# Design review: a minibinder against ribosomal protein bS6

The target is small ribosomal subunit protein bS6 from Epsilonproteobacteria.

Target sequence: MRHYENLVIVKPTLTEEEIKNTIALVEEVITANGGEIVARDAMGMKKLAYPIEKNARGYFYVMYYKAAPAAIAEIERRFRINEEILRFVTMKYDSKREIAAWNGMVEKTKKPAPTAAVAEKKEEAAS

Starting binder sequence: HRIRSLEFVFSNERALEERGEALASYRLEDDRGEVYYLHALLFREGGEYGYNVVSREEPEAVDARARTPEAFERELEAAAREQALAVLRAQ

This is the structural model for those sequences.
């Protein structure tokens, strides 16, 4: 098992429900391939000054997970065929310093963001 | 608050070569010892380099485009610093 991060950017034109469904699918893709999701960061809608496929915005969702390296090709294949995903990037944390950073990022997701917007998103998701 | 350190956490650049996309991370520590993380989404399109530097704390990305690898490195570092300052102003 190795330490991974996926940053996924979802189309800004999706409804809130469609975004939730896409997020549920990307999580299922990871777990169905034996990945263990350790932390999630719904960073939300962000403005892009360099547009992606002519979109000036995108919904950012980050997942920190452990998985066998052999699972990554299928996870990425599943993401690549999803029309609702504008972009995704997979990062593998291998060195001692990189894994320490990965652990730090995971710990940071356990604290509420300084803004009320993060707390409101969690509350909506729970209801 | 002020930047004590802004440290590049090296990413797997193989994705930038193979798919035109990569992720890099920065560890920001302020003068109080509080730690934050920045993500730089790196990409190559149309013969140019581009990036969006994002964080969980700041709603806007910092971004730029460069035509050469040398300009790309300079612009990315400047963008990471700009995002770091925006994060700290929000605190």
């Amino acid at each position: 098992m190795r330490h991974y991060e996926n940053l996924v950017i979802v189309k800004p034109t999706l409804t809130e429900e469609e975004i939730k469904n896409t997020i549920a699918l990307v999580e299922e893709v990871i777990t169905a391939n034996g990945g263990e999701i350790v932390a999630r960061d719904a960073m939300g809608m962000k403005k892009l000054a360099y547009p992606i496929e002519k979109n000036a915005r995108g919904y950012f969702y980050v997942m920190y997970y452990k998985a066998a390296p052999a699972a990554i090709a299928e996870i990425e294949r599943r993401f690549r065929i999803n029309e609702e995903i504008l972009r995704f990037v997979t990062m593998k944390y291998d060195s001692k310093r990189e894994i320490a950073a990965w652990n730090g990022m995971v710990e940071k997701t356990k604290k509420p963001a300084p803004t009320a917007a993060v707390a409101e998103k969690k509350e909506e998701a729970a209801s | 608050h002020r930047i004590r350190s802004l440290e590049f956490v090296f990413s797997n650049e193989r994705a930038l070569e193979e798919r035109g996309e990569a992720l890099a991370s920065y560890r920001l520590e302020d003068d109080r010892g509080e730690v934050y993380y920045l993500h730089a989404l790196l990409f190559r399109e149309g013969g140019e380099y581009g990036y969006n530097v994002v964080s969980r704390e700041e709603p806007e990305a910092v971004d730029a485009r460069a035509r050469t690898p040398e300009a790309f490195e300079r612009e990315l570092e400047a963008a990471a610093r700009e995002q770091a300052l925006a994060v700290l102003r929000a605190q």

Every structure and every effect on binding described here is computed rather than measured.

## The Asp41 region, Tyr50 and Arg87 of the target

Round 1 is R56Y. The binder's Arg56 sits in a loop, where it forms a salt bridge with target Asp41, rests against target Ala113 and hydrogen bonds to the backbone of target Lys111. R56Y makes predicted binding much weaker than that of the parent sequence, meaning the best design so far. The variant cannot be placed reliably on the target. Tyrosine lacks the positive charge to pair with aspartate, so the loop probably loses an anchor.

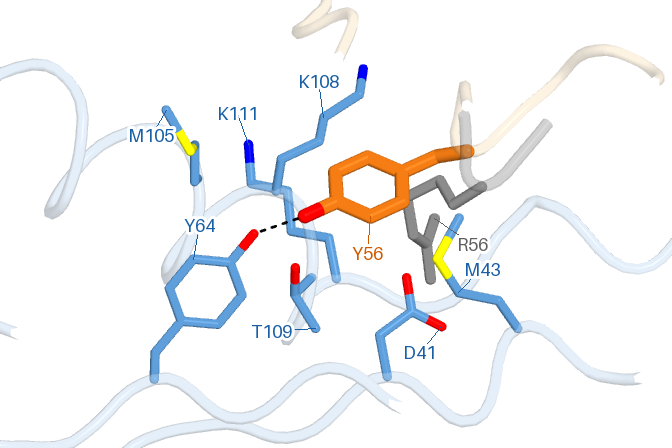
R56Y near target Asp41, Lys108 and Lys111, with the old side chain in gray, the new one in orange and target residues in blue. Here and below, any dashes link polar atoms that lie close in one sampled model; the discussion ignores those that don't recur across predictions.

Round 2 combines A22Y/R56W/R65I. Besides Arg56, this replaces the binder's Ala22 on strand 2, which grazes target Val89, and its Arg65 on strand 5, which lies against target Tyr50. The change badly hurts modelled binding, and no dependable bound arrangement emerges. Losing Arg56 could be sufficient explanation, but the three effects cannot be separated.

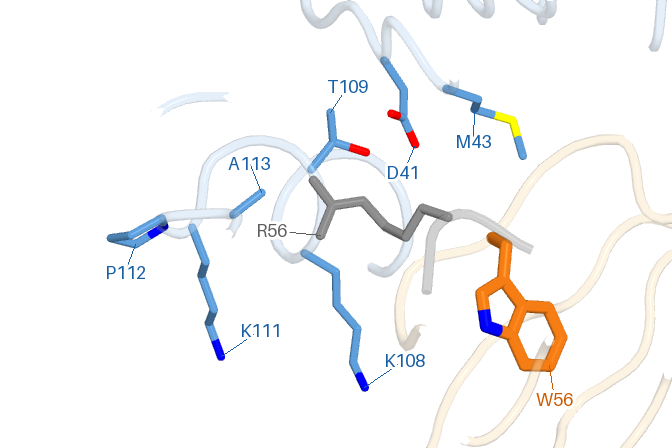
R56W among target Asp41, Met43, Lys111 and Ala113.

Round 3 is E34Y/F43M/R65F. On binder strand 3, Glu34 pairs with target Lys108 and Lys111, while the binder's Phe43 and Arg65 both touch target Tyr50. The predicted hold on the target becomes far looser, again without a trustworthy placement. Removing a charge pairing while reshaping the surface that meets Tyr50 may be too disruptive, though no single swap can be blamed.

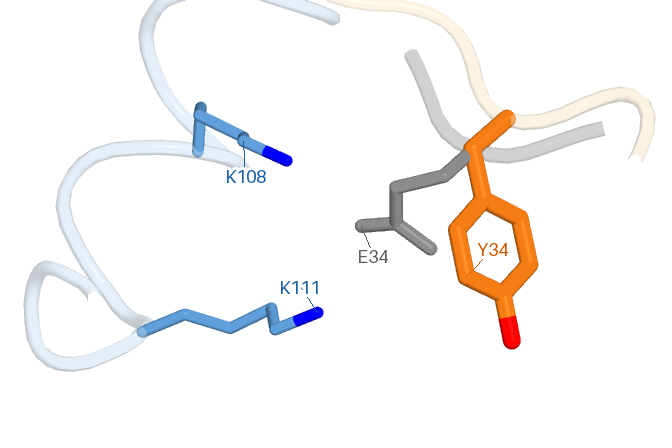
E34Y beside target Lys108 and Lys111, with the variant overlaid on the parent's pose.

Round 4, E21D, shortens a binder residue on strand 2 that forms a salt bridge with target Arg87. The binder bearing E21D is predicted to perform like the parent sequence. Asp21 still touches Arg87 but no longer makes the salt bridge, which suggests that this pairing contributes little.

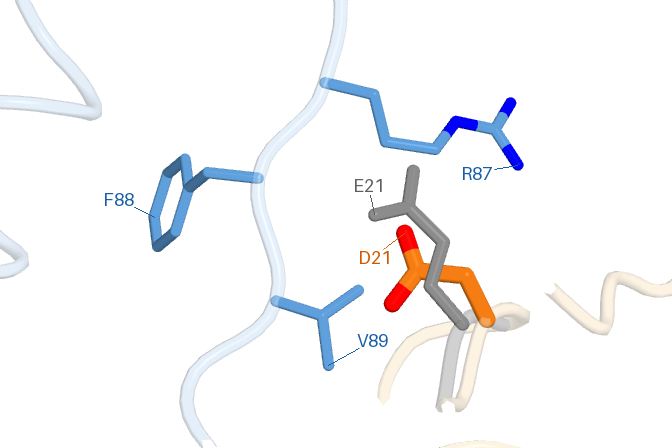
E21D beside target Arg87, Phe88 and Val89.

Round 5 tries R56E, reversing the charge of the binder residue that pairs with target Asp41. Binding drops, per the model, and the variant's position is uncertain. Repulsion between the acids is plausible, but the penalty is smaller than with tyrosine, so charge alone does not explain the order. What both swaps share is the loss of arginine's long, positive, hydrogen-donating side chain.

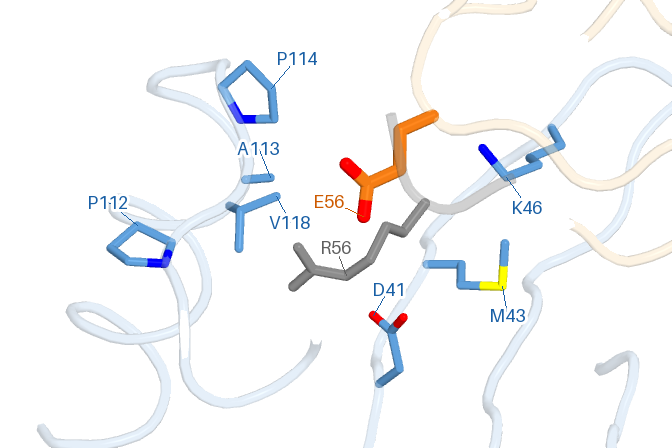
R56E near target Asp41, Lys46 and Ala113, with the variant overlaid on the parent's pose.

Round 6 is R65M, at the binder arginine that leans on target Tyr50. Computed against the parent sequence, the outcome is flat for binding. Met65 keeps the contact, although the binder's His39 loses its hydrogen bond to target Tyr64. The Tyr50 ring seems to need only a long, flexible neighbour here, with or without a charge.

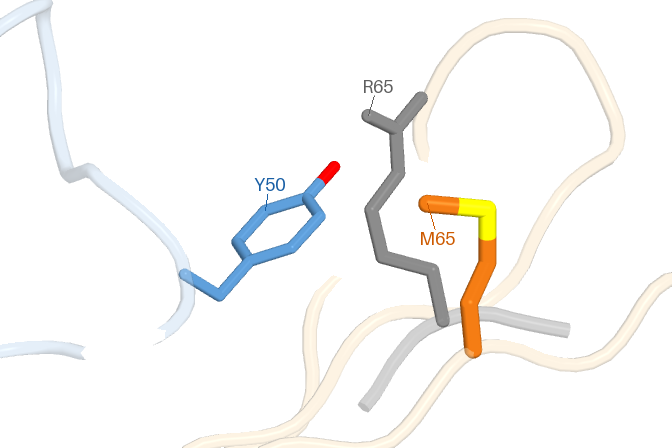
R65M against target Tyr50.

## The binder's strand 4 and the loop that follows

Round 7 is E58Y, at a binder loop residue whose backbone hydrogen bonds to target Lys46. E58Y makes predicted binding essentially no different. Tyr58 retains that bond, as might be expected of an interaction that does not use the side chain. New contacts elsewhere, including a salt bridge from binder Glu7 to target Arg97, bring no net benefit.

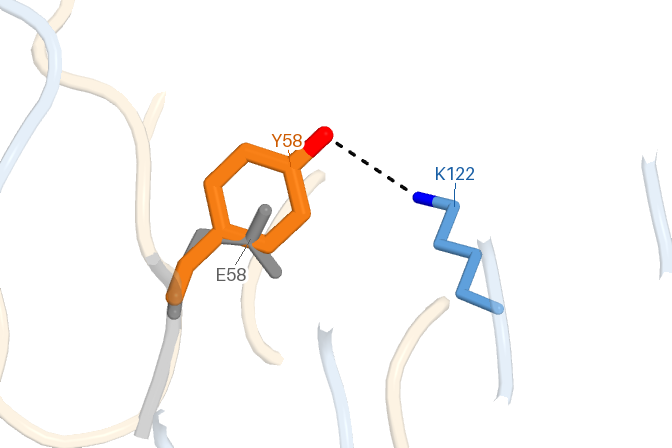
E58Y with target Lys122.

Round 8, E57S, replaces the neighbouring binder glutamate, which rests against Pro114 in the target's tail. The change hurts predicted binding. Ser57 has no persistent contact with the target, probably because it is too short to reach the proline ring.

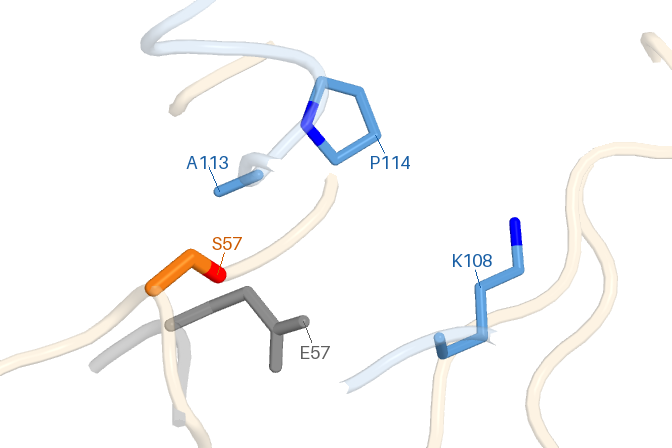
E57S near target Lys108, Ala113 and Pro114.

Round 9, still made from the starting sequence, is N52Q. Asn52 on binder strand 4 only brushes target Leu48, Ala49 and Tyr50. The modelled hold on the target becomes tighter, and N52Q is carried forward into the parent sequence. Gln52 also makes only light contacts, but they extend to target Ile9, Ile52 and Arg87. Meanwhile binder Phe43 settles against target Arg87, and binder Glu60 forms a salt bridge with target Lys47. The longer amide may help the surrounding surfaces fit together.

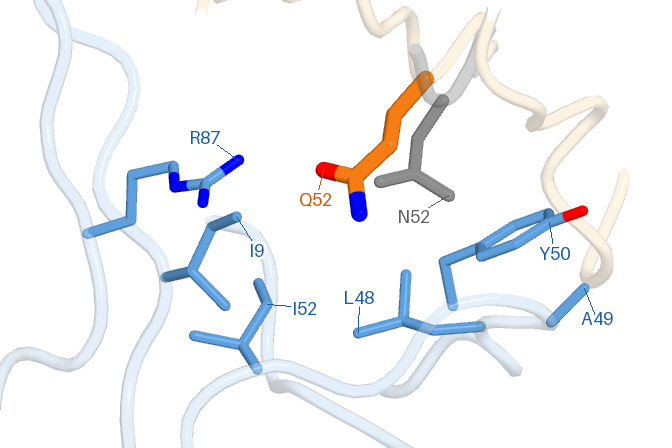
N52Q among target Ile9, Leu48, Tyr50, Ile52 and Arg87.

## The target's last helix and tail

Round 10 is S25V. Ser25 on binder strand 2 hydrogen bonds to target Tyr93 and touches target Met105. The binder bearing S25V performs like the parent sequence in the prediction, and the swap is not kept. Val25 gives up the hydrogen bond but stays against Met105, while binder Asn12 gains contacts with target Thr90 and Met91. Gains and losses appear to cancel.

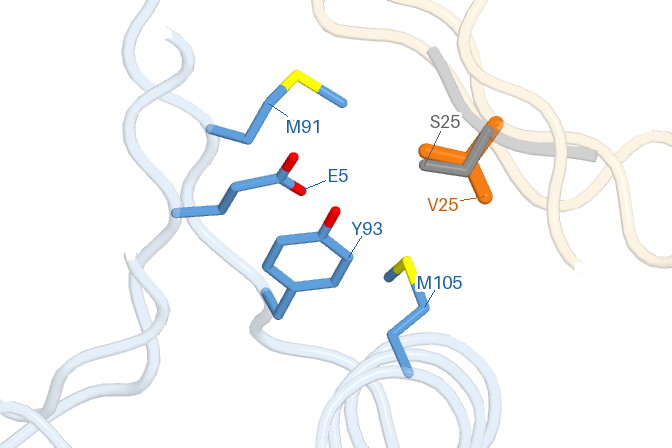
S25V near target Glu5, Met91, Tyr93 and Met105.

Round 11 tries E57N, again at the binder glutamate beside target Pro114. Modelled binding drops. Like serine, Asn57 finds no lasting partner, and the binder's Pro59 and Ala61 also lose their backbone hydrogen bonds to target Lys47. Both replacements are shorter than glutamate and uncharged, so either reach or charge could be what keeps this loop seated.

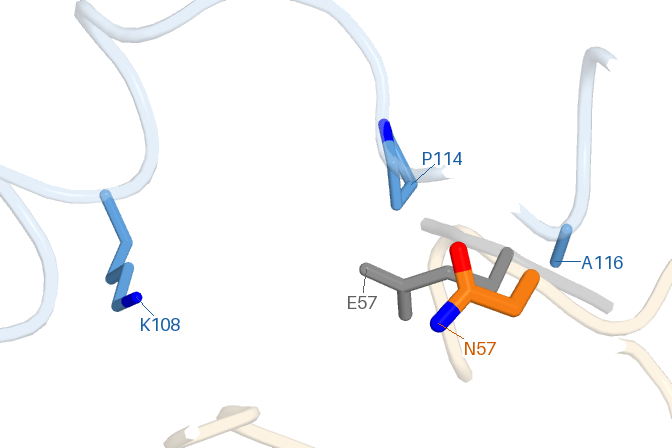
E57N near target Lys108, Pro114 and Ala116.

Round 12 is F8V, on binder strand 1, where Phe8 has only a glancing contact with target Arg97. The computed outcome against the parent sequence is strongly negative for binding. Val8 makes no stable contact, and the binder shifts on the target, parting its Val9 from target Ala101 and its Phe10 from target Glu98. The direct contact is too slight to explain this. The large side chain may instead support the binder's own structure around strand 1.

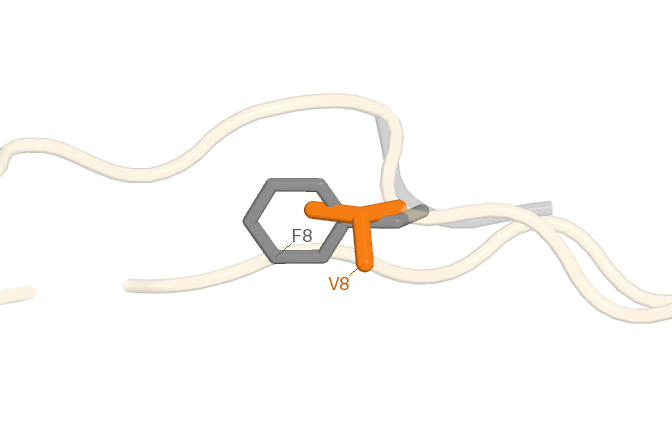
F8V with the parent binder overlaid on the new pose and no target residue near enough to draw.

## The target's edge at Lys46 and Lys47

Round 13 is P59D. The binder's loop residue Pro59 shares a backbone-to-backbone hydrogen bond with target Lys47. P59D makes predicted binding weaker. Asp59 loses the bond and merely skims target Lys46 and Lys47, despite their complementary charge. Proline's rigidity probably holds the backbone in a shape suited to the pairing.

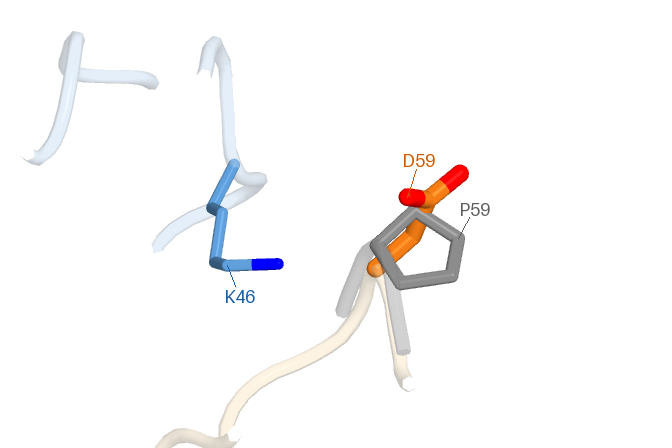
P59D beside target Lys46.

Round 14, V54E, puts a charge on binder strand 4, where Val54 nestles against target Met43, Lys46 and Phe60. The change hurts computed binding. Glu54 gains a salt bridge with Lys46 but leaves Met43 and Phe60, and binder Leu41 loses contact with target Leu7 and Val89. The new ion pair apparently cannot repay the lost hydrophobic packing.

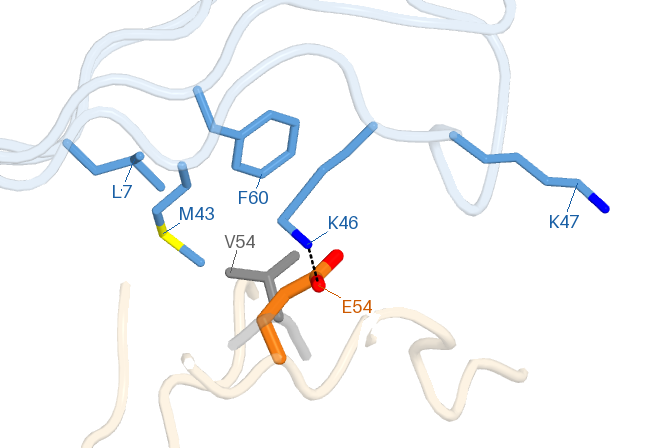
V54E among target Leu7, Met43, Lys46 and Phe60.

## Across the binder's sheet

Round 15 combines E21Q/S25V/E58V. In the current parent, binder Glu21 lightly touches target Phe88 and Val89, binder Ser25 meets target Tyr93 and Met105, and the backbone of binder Glu58 bonds to target Lys46. The predicted hold becomes far tighter, and all three swaps join the parent sequence.

Gln21 lies against target Arg87 and hydrogen bonds both to it and to the backbone of target Phe88. Val25 keeps the Met105 contact, and Val58 keeps the backbone bond. Glutamine is a tempting explanation, since its amide can donate hydrogen bonds as well as accept them, and S25V alone was neutral. However, neither E21Q nor E58V is tested alone, so the credit belongs to the set.

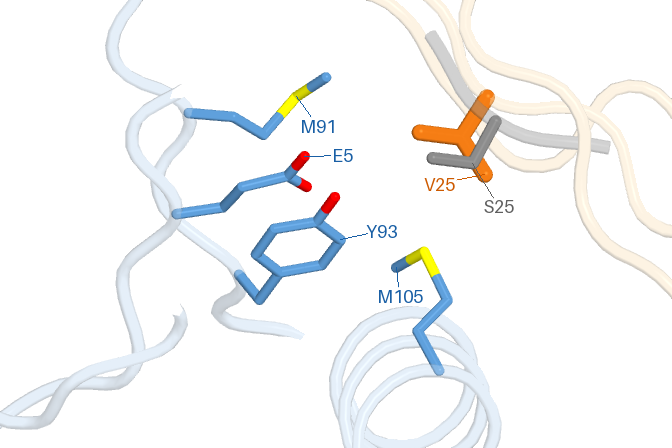
S25V, one of this round's three swaps, near target Met91, Tyr93 and Met105.

Round 16 is D63G. Asp63 on binder strand 5 lies along target Leu48, Ala49 and Tyr50, hydrogen bonding to the backbone of the latter two. The binder bearing D63G is predicted to outperform the parent sequence, and it becomes the new parent. Gly63 hardly reaches Ala49, but binder Gln52 now rests on Leu48 and bonds to the Ala49 backbone, while binder Val25 gains contact with target Met91. Removing the aspartate may give Gln52 room to engage this target loop.

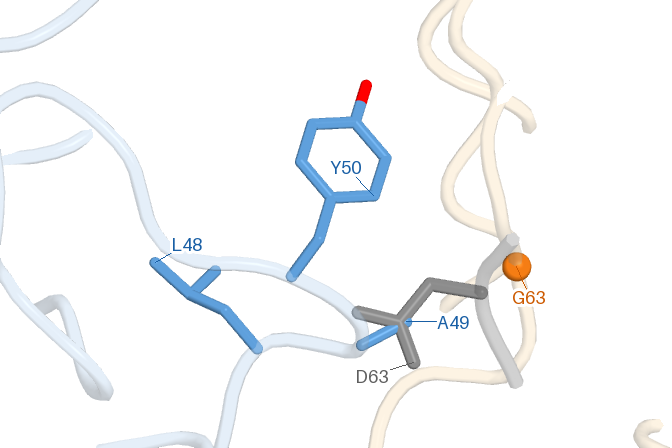
D63G beside target Leu48, Ala49 and Tyr50.

Round 17 tries F8M. In this parent, the backbone of binder Phe8 hydrogen bonds to target Arg97. Binding holds steady, per the model, and Phe8 stays. Met8 only grazes Arg97, while binder Phe10 picks up contacts with target Lys92 and Tyr93. Methionine may fill the space of phenylalanine in a way that short, branched valine cannot, although the two swaps are made in different parents.

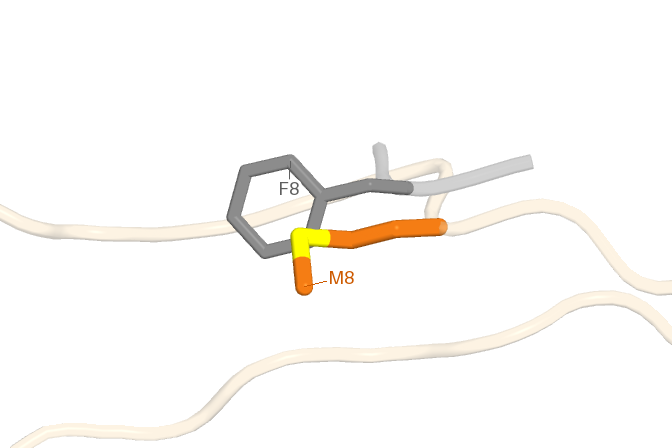
F8M, with no target residue near enough to draw.

## The whole interface

The best design overall is the one from round 16, carrying E21Q/S25V/N52Q/E58V/D63G. Its predicted binding is far better than that of the starting sequence, and its interface is modelled with confidence.

Final binder sequence: HRIRSLEFVFSNERALEERGQALAVYRLEDDRGEVYYLHALLFREGGEYGYQVVSREVPEAVGARARTPEAFERELEAAAREQALAVLRAQ

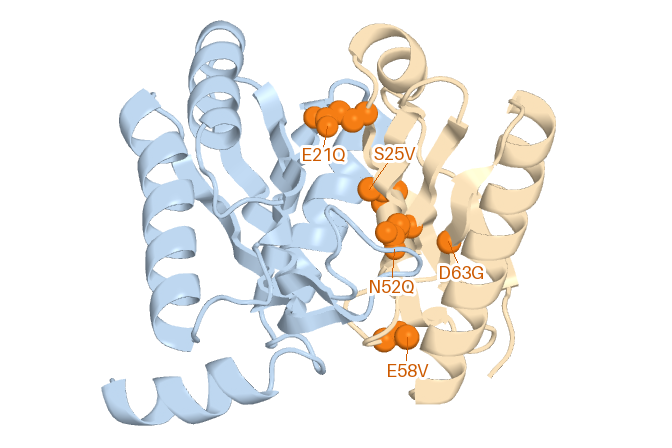
The final complex, with the target in pale blue, the binder in pale orange and the side chains that differ from the start as orange spheres.

The predictions favor a binder that covers the target's sheet with nonpolar side chains. Binder Leu23, Val25, Leu41 and Val54 together meet target Leu7, Phe60, Val89 and Met91, while binder Tyr37 lies on the target helix around Met105. The leucines and tyrosine are never varied, so their importance is inferred from the structure alone.

Around that patch, the predictions favor arginine at binder position 56 for target Asp41, glutamate at 57 beside target Pro114, and proline at 59 for backbone pairing with target Lys47. They prefer glutamine at binder position 52, accompanied by glycine at 63, along the target's Leu48 to Tyr50 loop. Binder Gln21 is supported in combination with Val25 and Val58. Binder position 8 appears to need a large hydrophobic side chain, whereas 58 accepts varied chemistry and 65 tolerates methionine.

The swaps to avoid, as modelled, are those that replace the binder's Arg56 or Pro59, shorten Glu57, put an acid at Val54 or reduce Phe8 to valine. Extra charge pairs are not expected to help when they cost hydrophobic packing or backbone hydrogen bonds.